The target is the single-stranded DNA-binding protein of Pedobacter: MKNSKNSLQLVGFAGSDPKIFNLESGKRMAKLSIAVNDSYRDSEGKSKTHWFDLIFWNNKMSLVEDIVKKGTKFSIKGSLTTQTFTDKDQKTVTKTAIVVNHLEIVSPEQEEE

The starting antibody Fv, numbered sequentially along each chain: VH: EVQLQQSGTVLARPGASVKMSCKASGYTFTSYSIHWVKQRPGQGLEWIGTISPSAGITSYNQKFKGKAKLTAVTSASTAYMEVSSLTNEDSAVYYCTRLSFKGGVLKYYWGQGTSVTVSS VL: DVLMTQTPLSLPVSLGDQASISCRSSQSLDDFSIINSLEWYLQKPGQSPKLLIYKASTRASGVPDRFSGSGSGTDFTLKISRVEAEDLGVYYCFQNSDTSTFGGGTKLEIK

In silico complex, binder last:
Amino acid sequence: MKNSKNSLQLVGFAGSDPKIFNLESGKRMAKLSIAVNDSYRDSEGKSKTHWFDLIFWNNKMSLVEDIVKKGTKFSIKGSLTTQTFTDKDQKTVTKTAIVVNHLEIVSPEQEEE
Amino acid sequence: EVQLQQSGTVLARPGASVKMSCKASGYTFTSYSIHWVKQRPGQGLEWIGTISPSAGITSYNQKFKGKAKLTAVTSASTAYMEVSSLTNEDSAVYYCTRLSFKGGVLKYYWGQGTSVTVSS
Amino acid sequence: DVLMTQTPLSLPVSLGDQASISCRSSQSLDDFSIINSLEWYLQKPGQSPKLLIYKASTRASGVPDRFSGSGSGTDFTLKISRVEAEDLGVYYCFQNSDTSTFGGGTKLEIK
């Protein structure tokens, strides 16, 4: 799990239900955006929300589908990756995403109690 | 209210195939995966594989690749498993199950099981 | 694949005894887990398995507090502080990481 050259941790909220894909290579993945609120405030006192794309490979995709829904608060550990693909205009596009290795649901404080 | 209703007992001959069903109710079928588990008489549990009904995407225990095939028909809220080239080792009870992780609380919903007997 | 080894395979007890069941994984579950990587189930004859513990130590809904789970990494333990007749059956550990694997089971039975 720990990669000293490429490692990150985030806590945030799911922007949508996970979306599941079956790739041409035979790999299976789930995609999910995480909304992370910035603790830093600018000179006007404003904070912003950062959106990051998460990727879950293979068997992890079905588990995340079952436990994460839009609005779920969760934490992840993972690493950065680049995705390269051809858009509808035949142009090569490169995007940064996060491959998730570990996920934990952040429990709501007053649920069920 | 969540229910998984499995198809009935199957008696089959060696070399044949069997297709069993798991009909879901009480929830949105396409929102959750269906897992399949095998248990031979007097033996332990074996995970077979998982299907995500929204995209029909499957994941298999390596032991069951080529032996089991998982499908789903979303309009019928039903998952299926086909077991091919039956031998006596395939005589078992087969379960479908679905998990829920609401508010940090994990629950599983199990079907009643489908008994398959392969006899020569 | 992550192999799960349970001990003992059979655990004879008297009612009211304390029971302890061990589960060891071939790889650390801390590094591969999404969530709920280590679970414990009880299966009684003729019934589907019932979830007892998830996240190694969290009791499932409706599970009595005489059941407790502990452990991390590769070593996990399920304890029953006072065995009751309804606790008899076969216990399984289960990991859900890159693959999903059950332990071989532990039969809790009367001496």

All structures and binding effects described here are computed, and none has been measured.

## Round 1

VH F101R + VL D31S replaces a phenylalanine resting on target Ile67 and Ile105 and an aspartate touching target Met1. Predicted affinity is lower than for the starting design, which remains the reference. No reliable pose emerges, but arginine probably suits the two hydrophobic isoleucines poorly.

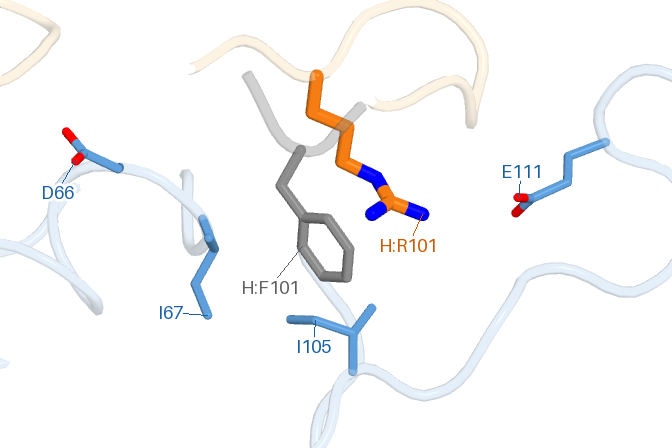
VH F101R, overlaid on the reference pose, with the old side chain gray, the new one orange and target Asp66, Ile67 and Ile105 blue. In every panel, a dashed line is a polar contact in that particular model; the text goes by what most predictions agree on, which may be fewer bonds.

## Round 2

In VH S31A + VL S97G, the first serine has a backbone hydrogen bond to target Lys69, while the second has no lasting contact. The pair is predicted to weaken binding. The complex cannot be modelled with confidence, leaving the cause open.

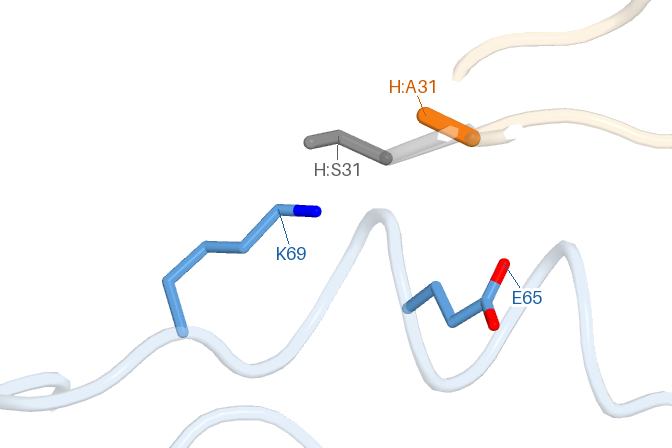
VH S31A beside target Glu65 and Lys69.

## Round 3

Next comes VH A55S + VL D31P+I34L+I35L. VH Ala55 touches target Ile20, and VL Asp31 target Met1. VL Ile34 occupies a patch formed by target Phe56, Lys60, Leu63 and Leu103, while VL Ile35 meets target Ile67.

The variant is predicted to bind more tightly and becomes the reference. The pose shifts and two neighbours trade places: VL Leu35 takes the patch, while VL Leu34 meets target Ile67 and pairs backbone to backbone with target Leu103. VH Ser55 and VL Pro31 make little contact. Leucine may fit this strand edge better, though no mutation is isolated.

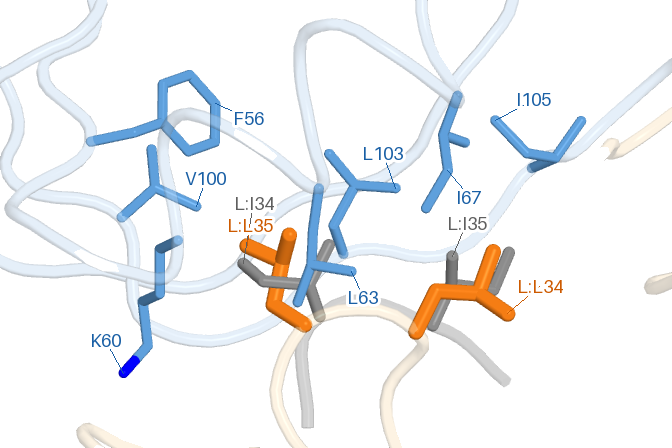
VL I34L+I35L among target Phe56, Lys60, Leu63, Ile67 and Leu103.

## Round 4

VL F32K removes a ring that only grazes target His102 and Glu104. Predicted affinity is higher, so the mutation is kept. The lysine also makes only glancing contacts, and VL Lys55 loses its salt bridge to target Glu104. Contacts do not explain the gain, although a positive charge near that glutamate may help.

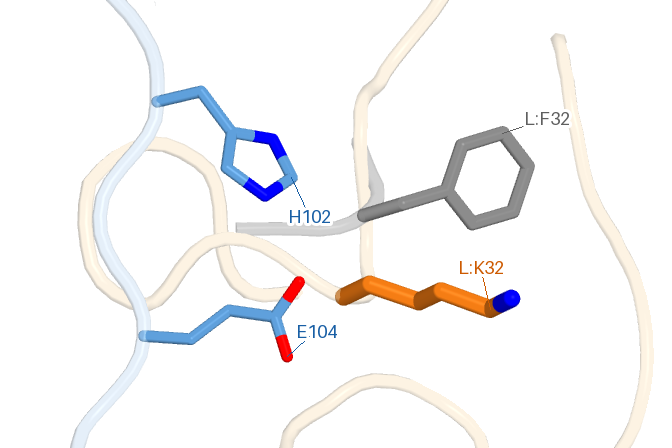
VL F32K near target His102 and Glu104.

## Round 5

VL S33Y+T99N changes a serine that lies against target His102 and hydrogen-bonds to the target Leu103 backbone, plus a threonine brushing target Asn59. This is expected to reduce affinity. The tyrosine reaches target Lys77 but loses the hydrogen bond, while the asparagine stays peripheral. Added bulk may not repay a lost polar contact.

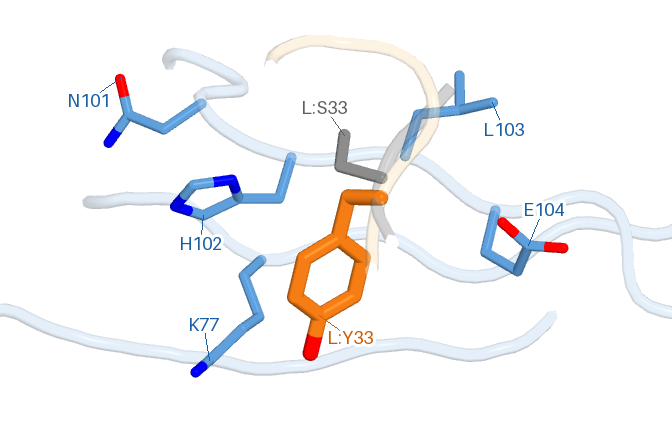
VL S33Y with target Lys77, His102 and Leu103.

## Round 6

VH S33Q + VL L35D alters a serine hydrogen-bonded to target Glu65 and Asp66, and the leucine in the target's Phe56 patch. The variant is predicted to bind far more weakly, and it has no dependable pose. Burying a carboxylate among hydrophobic side chains is a likely cost, and glutamine may also crowd the target helix.

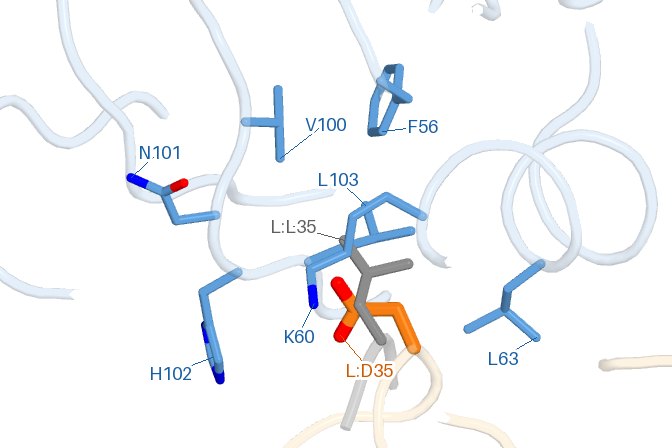
VL L35D with target Phe56, Lys60, Leu63 and Leu103.

## Round 7

VH S31A + VL D98W revisits the serine bonded to target Lys69 and replaces an aspartate that forms a salt bridge with target Lys60. Predicted affinity is much lower. Without a trustworthy pose, one can only suspect that the large tryptophan fits this polar spot badly.

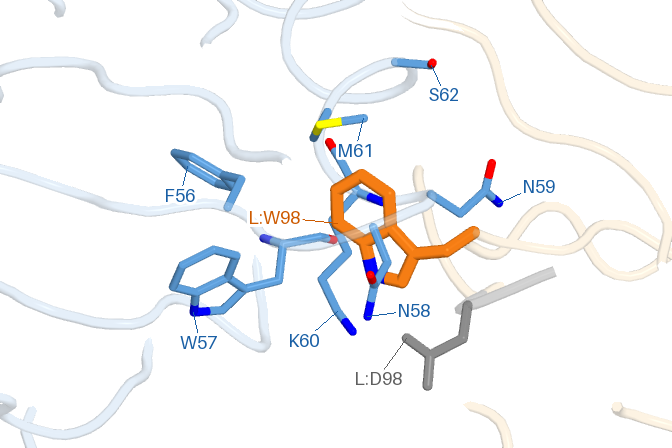
VL D98W, overlaid on the reference pose, near target Phe56, Asn59 and Lys60.

## Round 8

VH Y32F + VL S33R changes a tyrosine lying on target Asp66 and Lys69, and the serine bonded to target Leu103. Together they are predicted to impair binding severely. No convincing complex results. As in round 5, a large residue at VL 33 may disrupt the hydrogen bond, though the missing tyrosine hydroxyl could also matter.

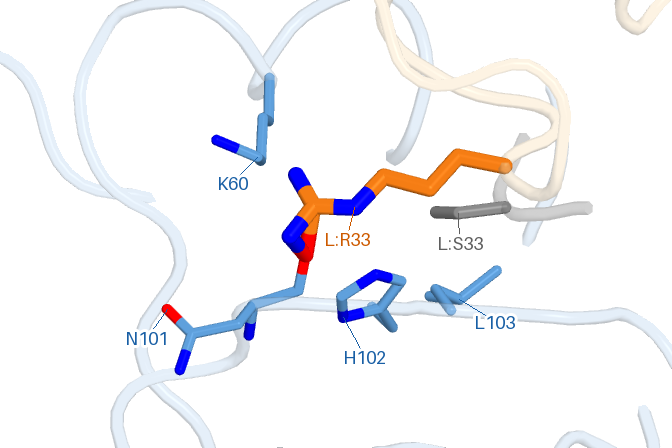
VL S33R near target Lys60, His102 and Leu103.

## Round 9

In VH Y108R + VL S100P, the tyrosine has no persistent contact and the serine hydrogen-bonds to target Asn59. The combination is expected to enhance affinity and becomes the reference. Proline now rests on target Asn59, to which VL Asn96 gains a backbone hydrogen bond. Proline may stiffen CDR-L3 in a useful shape, but the arginine, still without steady contact, could contribute indirectly.

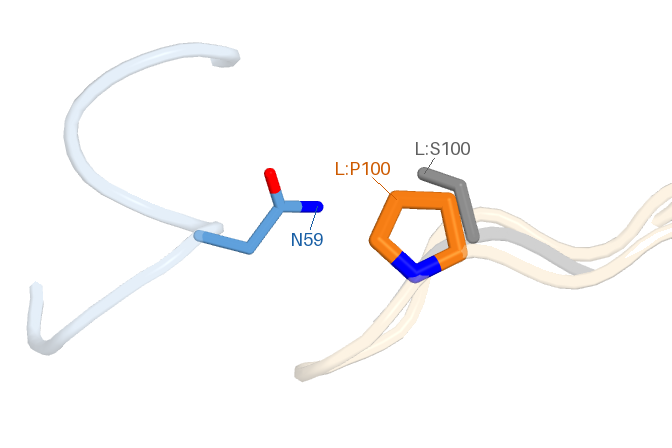
VL S100P beside target Asn59.

## Round 10

VH S100H + VL L35Y replaces a serine skimming target Asp66 and the leucine in the target's Phe56 patch. This is predicted to weaken binding greatly. The histidine finds no steady partner. The tyrosine adds contacts, including a hydrogen bond to target Val100, but CDR-L3 rearranges its bonds to target Asn59 and loses its salt bridge to target Lys60. The ring may be too large to fit without disturbing its neighbours.

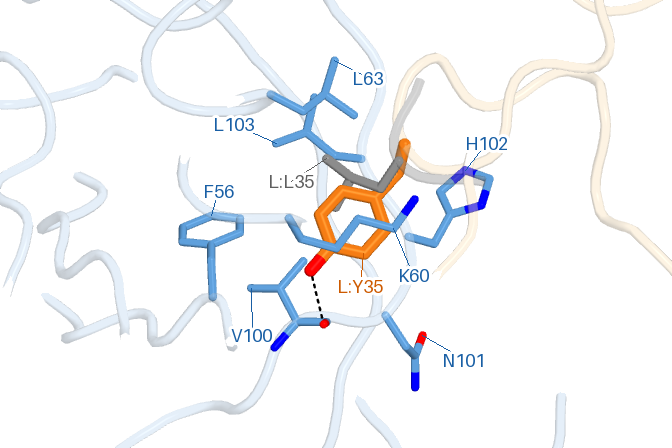
VL L35Y among target Phe56, Lys60, Val100 and Leu103.

## Round 11

VH I57Y + VL L34E+L35D+D98N changes an isoleucine covering target Ile20, Phe21, Asn22 and Arg28, both leucines from round 3, and the aspartate paired with target Lys60. Predicted affinity is far lower, with no credible pose. Two acids facing hydrophobic surface are plausible culprits, echoing round 6.

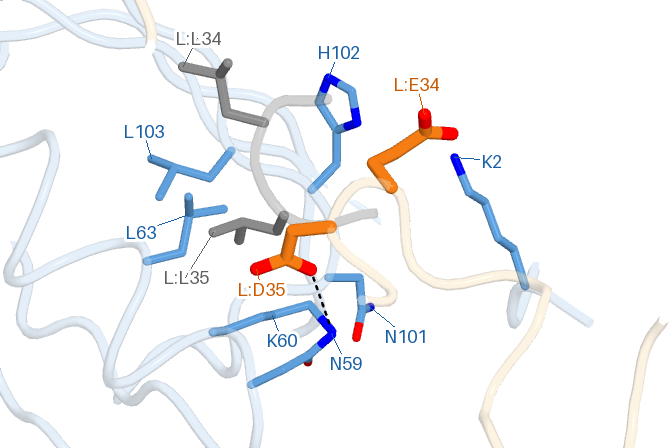
VL L34E+L35D near target Lys60, Leu63 and Leu103.

## Round 12

VH K102R exchanges a lysine that has no stable target contact. Predicted affinity is essentially unchanged, and the reference keeps lysine. Arginine likewise finds no partner and preserves the charge, which probably explains the indifference.

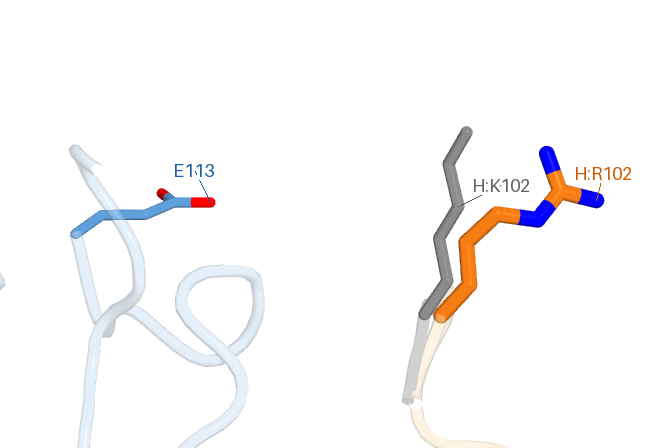
VH K102R with target Glu113.

## Round 13

In VH S59G+G104V + VL D30E+K32G, VH Ser59 brushes target Arg28, VH Gly104 has no steady contact, VL Asp30 hydrogen-bonds to target His102, and VL Lys32 skims the same strand. The set is expected to reduce affinity.

The valine reaches target Ile105 and Ser107, but the glutamate fails to keep the hydrogen bond. Links from VH Thr58 to target Arg28 and from VL Asp98 to target Lys60 also vanish. These losses may outweigh the new packing.

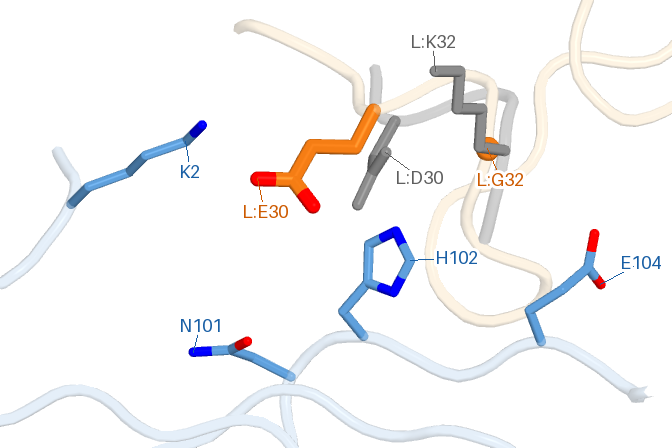
VL D30E+K32G near target Lys2, His102 and Glu104.

## Round 14

VL K32F+L34I restores two starting residues, replacing the lysine near target Glu104 and the leucine on target Ile67. The variant is predicted to bind more weakly. Both positions largely keep their contacts, while VL Pro100 slips off target Asn59. Round 4 suggests that losing the lysine is at least partly responsible.

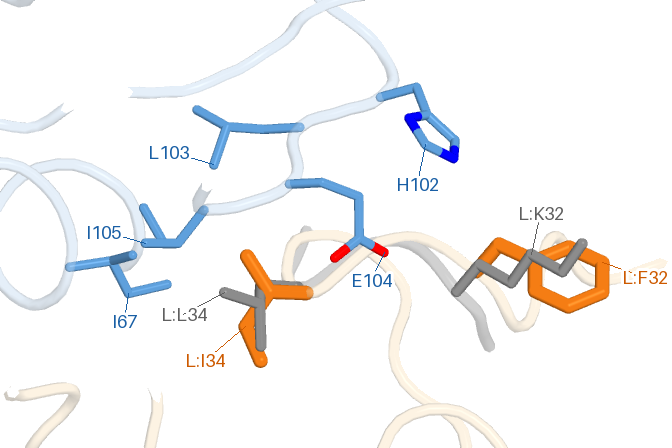
VL K32F+L34I with target Ile67, Leu103 and Glu104.

## Round 15

VH S54G+F101Y+V105S + VL L38P changes a serine hydrogen-bonded to target Glu65, the phenylalanine on target Ile67 and Ile105, and two residues without lasting contacts. The set is predicted to improve binding and is carried forward.

Tyrosine keeps the ring's packing, and the other new residues make no steady contact. The glycine gives up the bond to target Glu65, VH Ser33 switches from that residue to target Asp66, and VL Asp98 trades its salt bridge for a backbone bond to target Asn59. These mixed changes reveal no single cause.

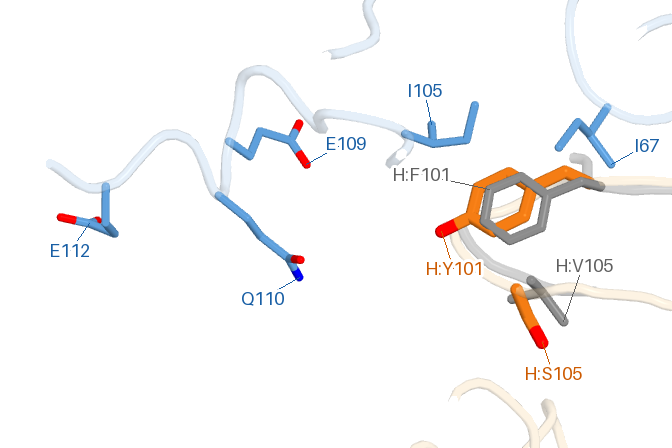
VH F101Y+V105S near target Ile67, Ile105 and Glu109.

## The resulting design

The best design is that of round 15, predicted to bind far more tightly than the start. It carries VH S54G+A55S+F101Y+V105S+Y108R + VL D31P+F32K+I34L+I35L+L38P+S100P.

Its sequence: VH: EVQLQQSGTVLARPGASVKMSCKASGYTFTSYSIHWVKQRPGQGLEWIGTISPGSGITSYNQKFKGKAKLTAVTSASTAYMEVSSLTNEDSAVYYCTRLSYKGGSLKRYWGQGTSVTVSS VL: DVLMTQTPLSLPVSLGDQASISCRSSQSLDPKSLLNSPEWYLQKPGQSPKLLIYKASTRASGVPDRFSGSGSGTDFTLKISRVEAEDLGVYYCFQNSDTPTFGGGTKLEIK

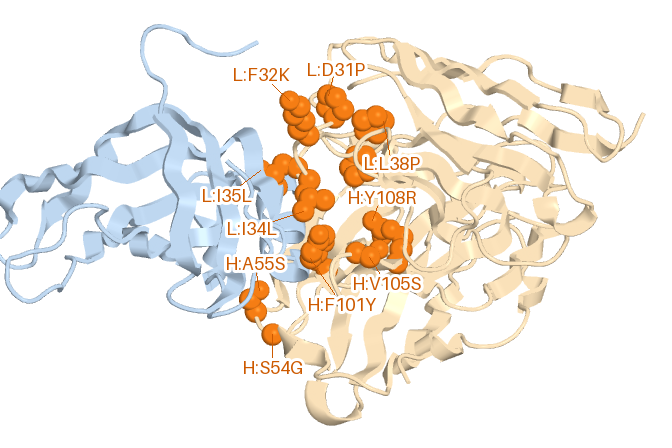
The final complex, with the target pale blue, the binder pale orange and mutated side chains as orange spheres.

The predictions favor leucines at VL 34 and 35, covering hydrophobic surface on the target's helix and strands, and an aromatic ring at VH 101 over target Ile67 and Ile105. VH Ile57 covers a second patch around target Ile20. Small polar residues supply the hydrogen bonds: VL Asp30 and Ser33 to target His102 and Leu103, and VH Ser33 and Ser52 to target Asp66 and Glu65. Proline at VL 100 appears to suit target Asn59, while lysine at VL 32 is the only predicted gain tested alone.

The predictions argue against acids at VL 34 or 35, bulky residues at VL 33, 35 or 98, and arginine at VH 101, although each was tried only alongside other mutations.